The binder covers a patch of β-strands and adjoining loops, where leucine and tyrosine side chains lie among polar and charged ones. This surface belongs to a secretion system C-terminal sorting domain-containing protein from an unclassified Chitinophaga.

Target sequence: MNILRLHTQSKLERMMSCQPSILAIQSFRQEADMIEVSAYPNPVSDVLYFDLKHKMGNYTDKVVRAATLTNLEGQLLYQKLFTKGDEYRINIPVALRGMFILKLTDNDGEIHTKKILINKEL

The starting binder, an antibody Fv: VH: EVQLVESGGGLVQPGGSLRLSCVASGLTSDNSVASWVRQAPGKGLEWVSAILIVTKITYYSDSVKGRFTISRDSSMNTLYLQMDSLRVEDTAVYFCARIPDKGDELPYPLRQPLDYWGQGTLVTVSS VL: QSVVTQPPSVSAAPGQKVTISCSGGSFGSSLSSVSWYQQLPGTAPKLLIYDNNKRPSGIPDRFSGSKSGTSATLDITGLQTGDEADYYCGTWDSSLNAWVFGGGTKLTVL

A model of the two together, with the target as the first chain:
Amino acid sequence: MNILRLHTQSKLERMMSCQPSILAIQSFRQEADMIEVSAYPNPVSDVLYFDLKHKMGNYTDKVVRAATLTNLEGQLLYQKLFTKGDEYRINIPVALRGMFILKLTDNDGEIHTKKILINKEL
Amino acid sequence: EVQLVESGGGLVQPGGSLRLSCVASGLTSDNSVASWVRQAPGKGLEWVSAILIVTKITYYSDSVKGRFTISRDSSMNTLYLQMDSLRVEDTAVYFCARIPDKGDELPYPLRQPLDYWGQGTLVTVSS
Amino acid sequence: QSVVTQPPSVSAAPGQKVTISCSGGSFGSSLSSVSWYQQLPGTAPKLLIYDNNKRPSGIPDRFSGSKSGTSATLDITGLQTGDEADYYCGTWDSSLNAWVFGGGTKLTVL
């Protein structure tokens, strides 16, 4: 893990002046831990809808900025970007079947994942 | 008009480090894949690395894995290649390249062609 | 050694046709997409063909591509002295998790 913190200082001054930055990072990580992916239908055939929800049902300001699909081997099959107000959905690429990983990148750059089963009809 | 301009090449000794930059202008979408491709003198093209600009998913050729790092700045207009533990066989012209502008939907990002190219920057690794 | 093989050189007279081949296991997937690049002497590569047989805007129709099985071809008709360049095929290889280029073909217009 790469840590980009300013603890080398005039040292106490930087540590103290970095406290807001450290607290923001810690608060961000704690909020991300409470965020889960809601994705439906699962299994999916054609269109997958999704959102980021707070696990306890509380308000969250997390929004989706990107969605990617990868297979279990890590191959990247699809990426869609979103802006504020967009409906969070993707069209499942043709010929995909089986288990995939949906990765949602939020407005803070955090990644949230969910396993998706694709059952395409013939 | 899309333009890519590389810089940061130069002469370096084996075991040394160098950071290349590529500044992009004229692109209409950040939903893109950026790549580094190199060409040793008198030789063919060799793909080096790629990054998805927004999500920062990265890929490396086996020849550079563990030694080179692809990244981009917060504006997403500047692509970097940090090259460490340089070897004589890393001597080449390094090009940056980008896929076509596809808008918000990008199926099979890595299968997209390399549409835009910079002029290249020369890296020479020699004692 | 390149996973993808091209002849090292081809030549023909102005006005004639040449075919440059490109083969390798990287093209065997039904999802593979082959692109071709022209590199004029002293310049950066330029996209010539993508998605096996499609031309970007500005590329004349005397350049055409095709793919069948593990092989792809670039055809150039009405050969001009300005076509003298190195030509590369390329594709993403999912098994290698890497982009691969052929070794390149030098076209000489005699």

Binder residues are marked HC (heavy chain) or LC (light chain), and unmarked residues are the target's. Numbering is sequential along each chain rather than by an antibody scheme. Every structure and shift in binding described here is computed, not measured. Each variant is compared with the parent, the best design so far.

## Variant 1: HC Y108H

HC Tyr108, in the CDR-H3 loop, rests against Leu77, and their backbones share a hydrogen bond. Introducing Y108H is predicted to lower binding sharply. The variant cannot be placed reliably on the target, so its contacts offer no explanation.

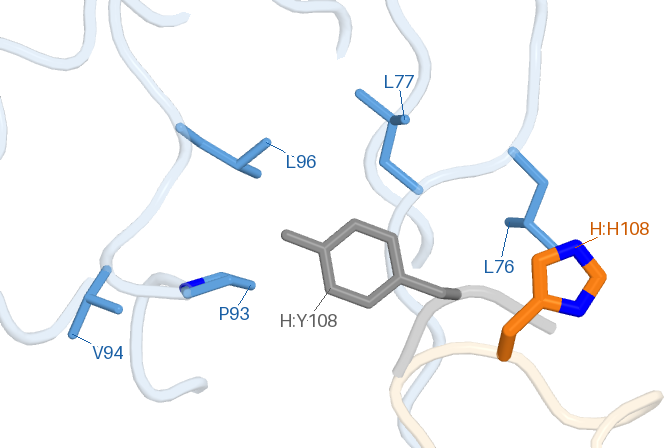
HC Y108H, with the old side chain gray, the new one orange, and target Leu76, Leu77, Pro93, Val94 and Leu96 blue. Dashes in these pictures mark polar contacts in a single prediction; the text goes by what most predictions agree on, which may be fewer bonds.

## Variant 2: HC Y108N

The same ring against Leu77 now gives way to a small amide. With Y108N introduced, predicted affinity falls. Again the modelled complex is uncertain, so lost packing is only a possible cause.

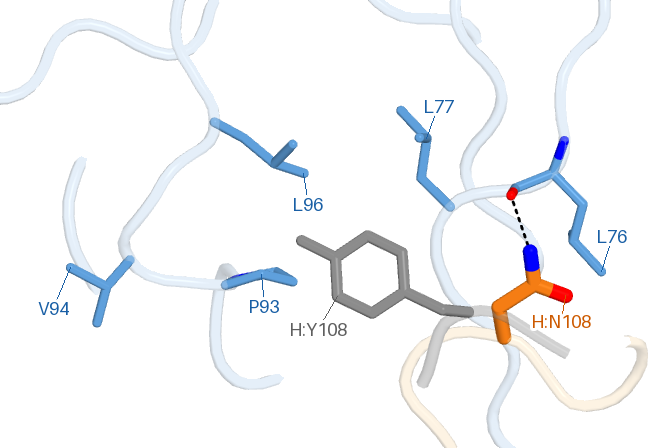
HC Y108N with target Leu76, Leu77, Pro93, Val94 and Leu96.

## Variant 3: HC P107L

HC Pro107, in CDR-H3, only grazes Leu77 and Tyr78. After P107L, the binder shows a predicted gain in affinity and becomes the parent. The leucine reaches Pro93, probably burying nonpolar surface that proline leaves uncovered.

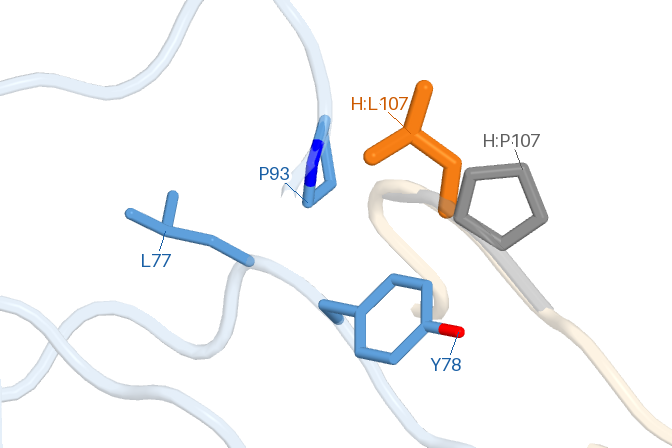
HC P107L with target Leu77, Tyr78 and Pro93.

## Variant 4: HC L110H

Further along CDR-H3, HC Leu110 brushes Leu76. The L110H variant's modelled affinity decreases steeply. Histidine settles against Leu76 and HC Thr55 meets Thr68, but the salt bridge from HC Glu105 to Lys80 disappears. A polar ring may be a poor partner for Leu76, even with closer contact.

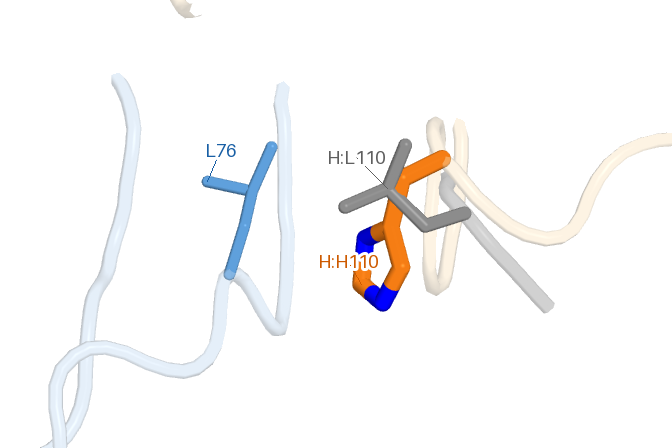
HC L110H with target Leu76.

## Variant 5: HC Y108F

This change removes only the hydroxyl from HC Tyr108, the partner of Leu77. Weaker binding is computed for Y108F. The backbone hydrogen bond and packing both survive, suggesting that the hydroxyl contributes something these contacts do not reveal.

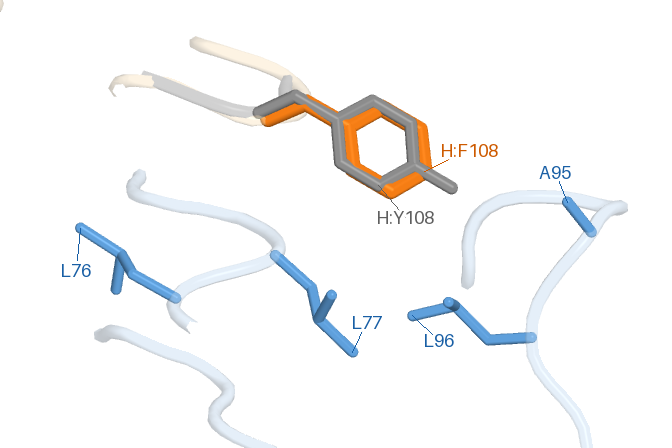
HC Y108F with target Leu76, Leu77, Ala95 and Leu96.

## Variant 6: HC L106F

HC Leu106, in CDR-H3, hydrogen-bonds to Gln79, backbone to backbone. The prediction classes L106F as strongly affinity-reducing. That bond persists and nearby loop residues gain packing, but HC Thr55 loses its hydrogen bond to Gln79 and HC Glu105 its salt bridge. The bulkier ring may shift how the binder sits.

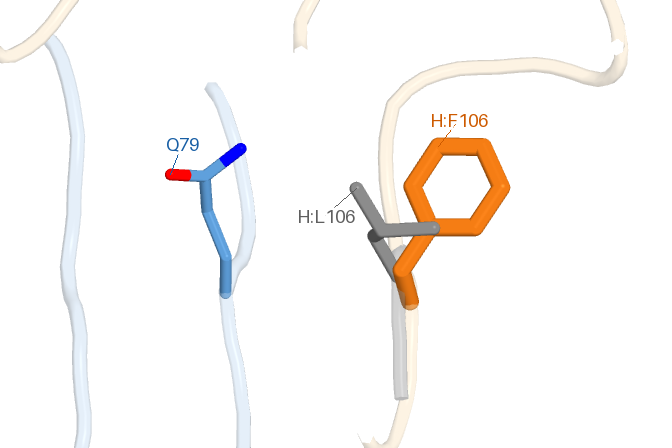
HC L106F with target Gln79.

## Variant 7: HC N31L

In CDR-H1, HC Asn31 hydrogen-bonds to Gln79 and leans on Leu81. Introducing N31L is expected to lower binding greatly. Leucine only skims Leu81, and although HC Leu110 closes on Leu76, HC Thr55 loses its bond to Gln79 and HC Glu105 releases Lys80. Leucine is close to asparagine in size, so the missing amide is a likely cause.

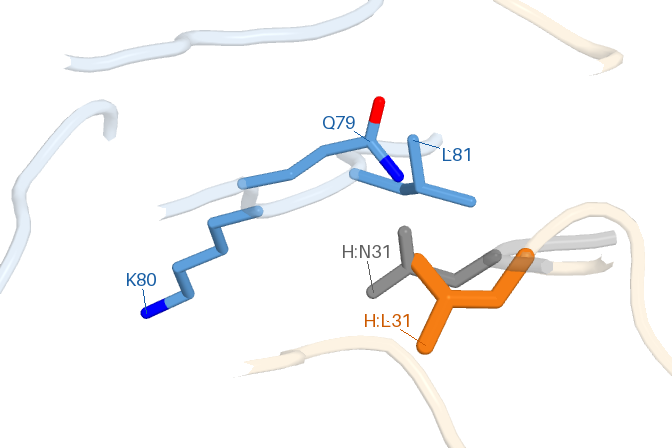
HC N31L with target Gln79, Lys80 and Leu81.

## Variant 8: HC Y108L

Here a branched aliphatic side chain replaces HC Tyr108 beside Leu77. With Y108L in place, computed affinity drops. The backbone bond and packing with Leu77 remain, hinting, as phenylalanine does, that nonpolar contact is not all this position supplies.

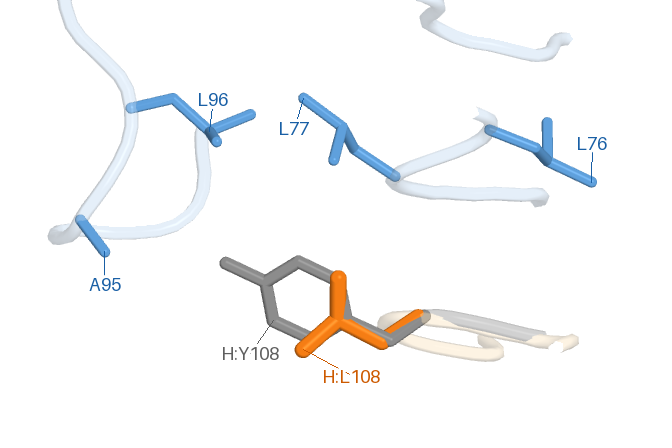
HC Y108L with target Leu76, Leu77, Ala95 and Leu96.

## Variant 9: HC N31F

HC Asn31, which contacts Gln79 and Leu81, now becomes aromatic. After N31F, the binder shows a large predicted loss in affinity. The ring finds no stable partner, and the links from HC Thr55 to Gln79 and HC Glu105 to Lys80 vanish again, while CDR-H3 gains packing on Leu76 and Leu81. Both replacements point to a preference for a small polar residue.

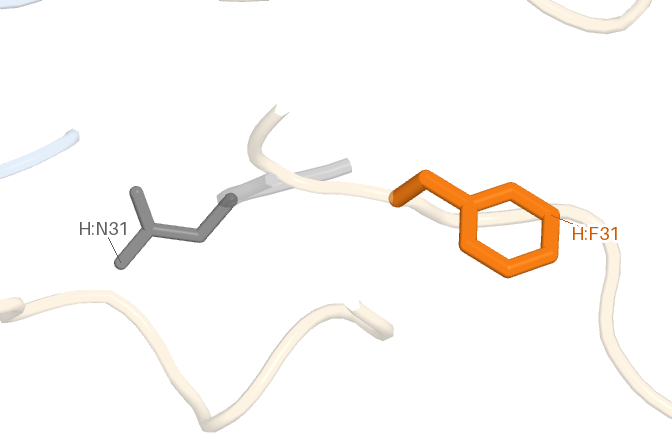
HC N31F, with the parent laid onto the new pose and no target residue near enough to draw.

## Variant 10: HC L110D

This change puts a negative charge where HC Leu110 lightly touches Leu76. The L110D variant's predicted affinity decreases markedly. No dependable binding geometry emerges, though a carboxylate would plausibly be costly to strip of water beside a leucine.

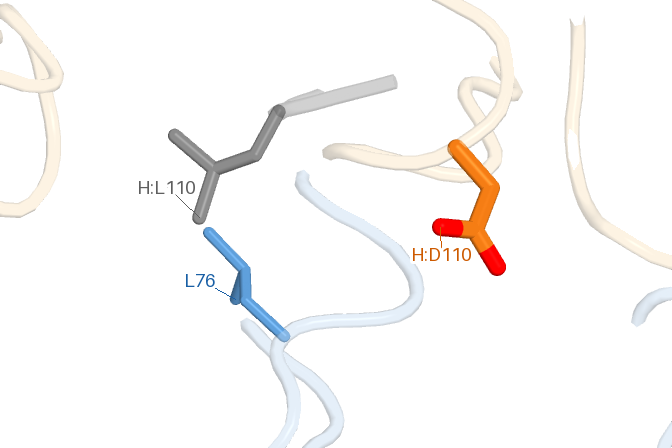
HC L110D, laid onto the parent's pose, with target Leu76.

## Variant 11: HC D30N

HC Asp30, in CDR-H1, makes glancing contact with Leu81, and asparagine removes its charge. Essentially unaltered binding is computed for D30N, so the parent stays. The contact remains marginal, suggesting that the charge matters little.

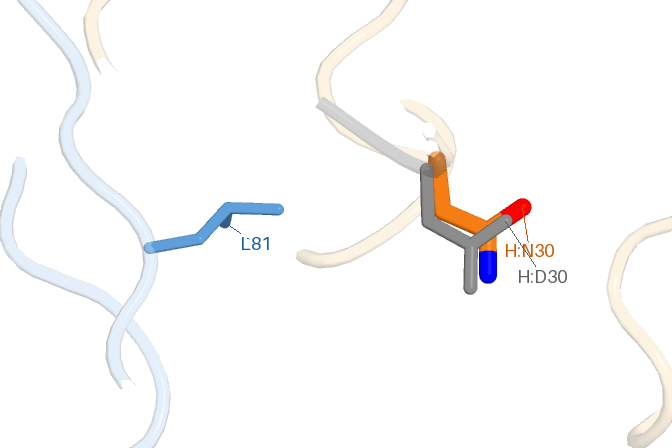
HC D30N with target Leu81.

## Variant 12: HC D30E

Glutamate keeps the charge of HC Asp30 near Leu81 and lengthens its reach. D30E is predicted to be roughly affinity-neutral and is not kept. It too only grazes Leu81, as befits a position at the rim of the interface.

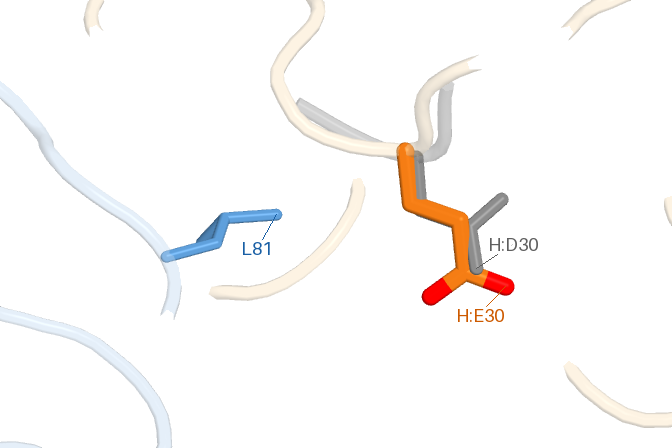
HC D30E with target Leu81.

## Variant 13: HC D104L

HC Asp104, in CDR-H3, shares a backbone hydrogen bond with Leu81. Introducing D104L is predicted to leave binding about the same, and the parent stands. Leucine keeps the bond and adds packing against Leu81, so the backbone probably does most of the work here.

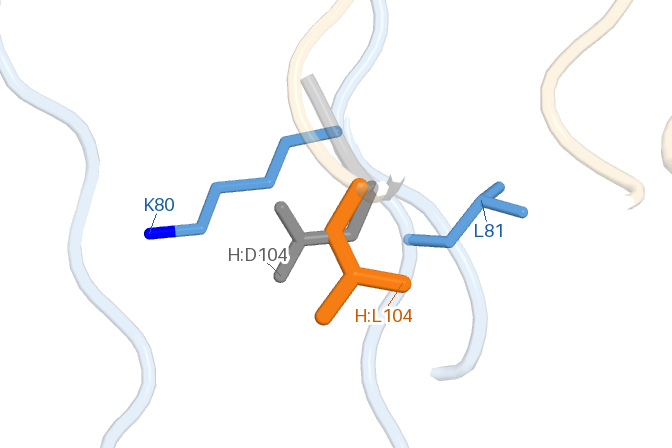
HC D104L with target Lys80 and Leu81.

## Variant 14: HC L107A

HC Leu107, which lies against Pro93, is trimmed to a methyl side chain. With L107A introduced, modelled affinity falls a long way. Like the original proline, alanine merely brushes Leu77 and Tyr78. Leucine's benefit therefore seems to come from reaching Pro93, rather than simply from removing proline.

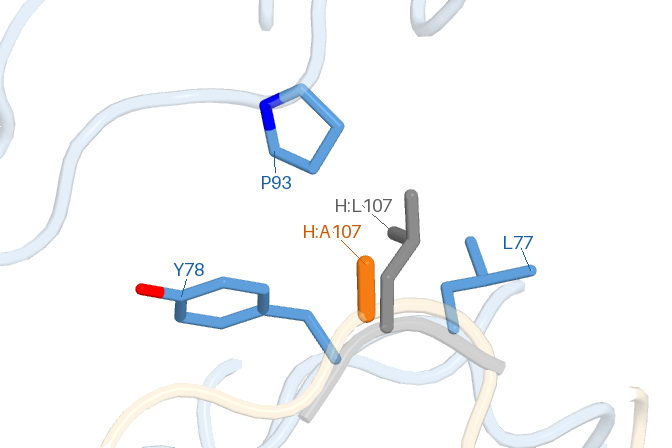
HC L107A with target Leu77, Tyr78 and Pro93.

## Variant 15: HC T55A

HC Thr55, in CDR-H2, hydrogen-bonds to Gln79. After T55A, the binder shows a computed gain in affinity, and the change joins HC P107L in the parent.

The alanine backbone bonds to Thr105 instead. HC Leu52 now packs against Gln79, HC Ile57 against Thr68 and HC Asp104 against Leu81. Meanwhile HC Asn31 loses its bond to Gln79, and HC Glu105 its packing and salt bridge with Lys80. A smaller side chain may let CDR-H2 settle closer. These polar links can evidently be traded away, so their loss alone is unlikely to explain the earlier setbacks.

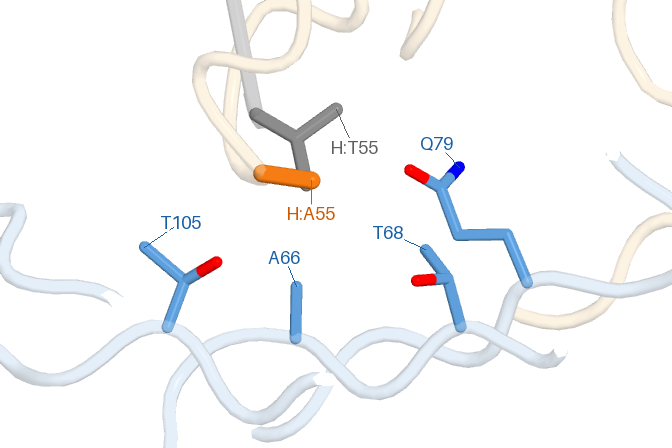
HC T55A with target Ala66, Thr68, Gln79 and Thr105.

## Variant 16: HC L110D

In this parent, HC Leu110 packs against Leu76. The prediction classes L110D as affinity-reducing. Aspartate holds no lasting contact with the target, and HC Leu52 comes away from Gln79. Once more, Leu76 appears to prefer a nonpolar neighbour.

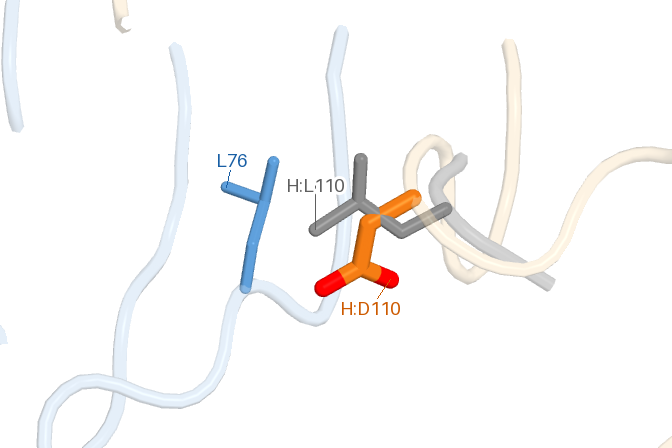
HC L110D with target Leu76.

## Variant 17: HC Y108H

HC Tyr108 still lies against Leu77 and bonds to its backbone. Tighter binding is computed for Y108H, and the change is kept. Histidine preserves those contacts, HC Asn31 regains its bond to Gln79, and HC Ile57 reaches Lys103, while HC Leu52 leaves Gln79.

The same change fares very poorly in the starting design. Perhaps HC P107L, HC T55A or both secure the interface enough to accommodate a smaller polar ring, but the local contacts do not explain the reversal.

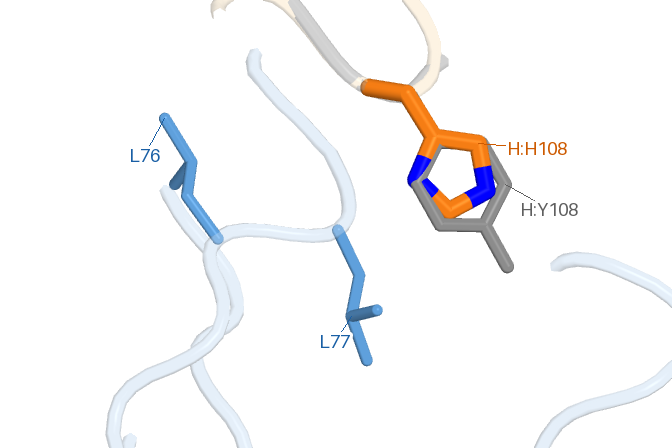
HC Y108H with target Leu76 and Leu77.

## What the predictions favor

The best design carries HC T55A, P107L and Y108H. It is predicted to bind far better than the start, through a confidently modelled interface.

Final sequence: VH: EVQLVESGGGLVQPGGSLRLSCVASGLTSDNSVASWVRQAPGKGLEWVSAILIVAKITYYSDSVKGRFTISRDSSMNTLYLQMDSLRVEDTAVYFCARIPDKGDELLHPLRQPLDYWGQGTLVTVSS VL: QSVVTQPPSVSAAPGQKVTISCSGGSFGSSLSSVSWYQQLPGTAPKLLIYDNNKRPSGIPDRFSGSKSGTSATLDITGLQTGDEADYYCGTWDSSLNAWVFGGGTKLTVL

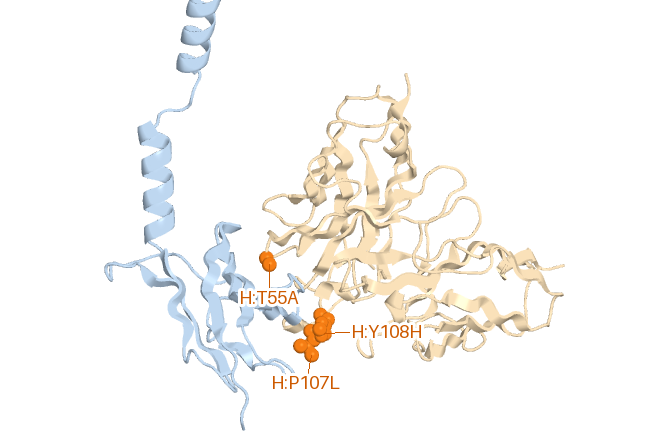
The final complex, with the target pale blue, the binder pale orange and the side chains changed from the start as orange spheres.

The predictions favor a CDR-H3 that runs along the target's strand, with the backbones of HC 104, 106 and 108 bonded to Leu81, Gln79 and Leu77. Around this pairing, HC 107 needs a nonpolar side chain long enough to reach Pro93, and HC 110 does best with leucine beside Leu76. HC 108 prefers a ring capable of hydrogen bonding, with the choice of tyrosine or histidine depending on the other changes present.

Outside that loop, the favored residues are asparagine at HC 31, facing Gln79, and a small alanine at HC 55, by Thr105. The light chain makes little contact, with LC Ser94 resting on Gln75. HC 30 and 104 tolerate the changes tried without benefiting.

The predictions argue against hydrophobic replacements at HC 31, phenylalanine at HC 106, short side chains at HC 107, asparagine or purely nonpolar residues at HC 108, and polar or charged ones at HC 110.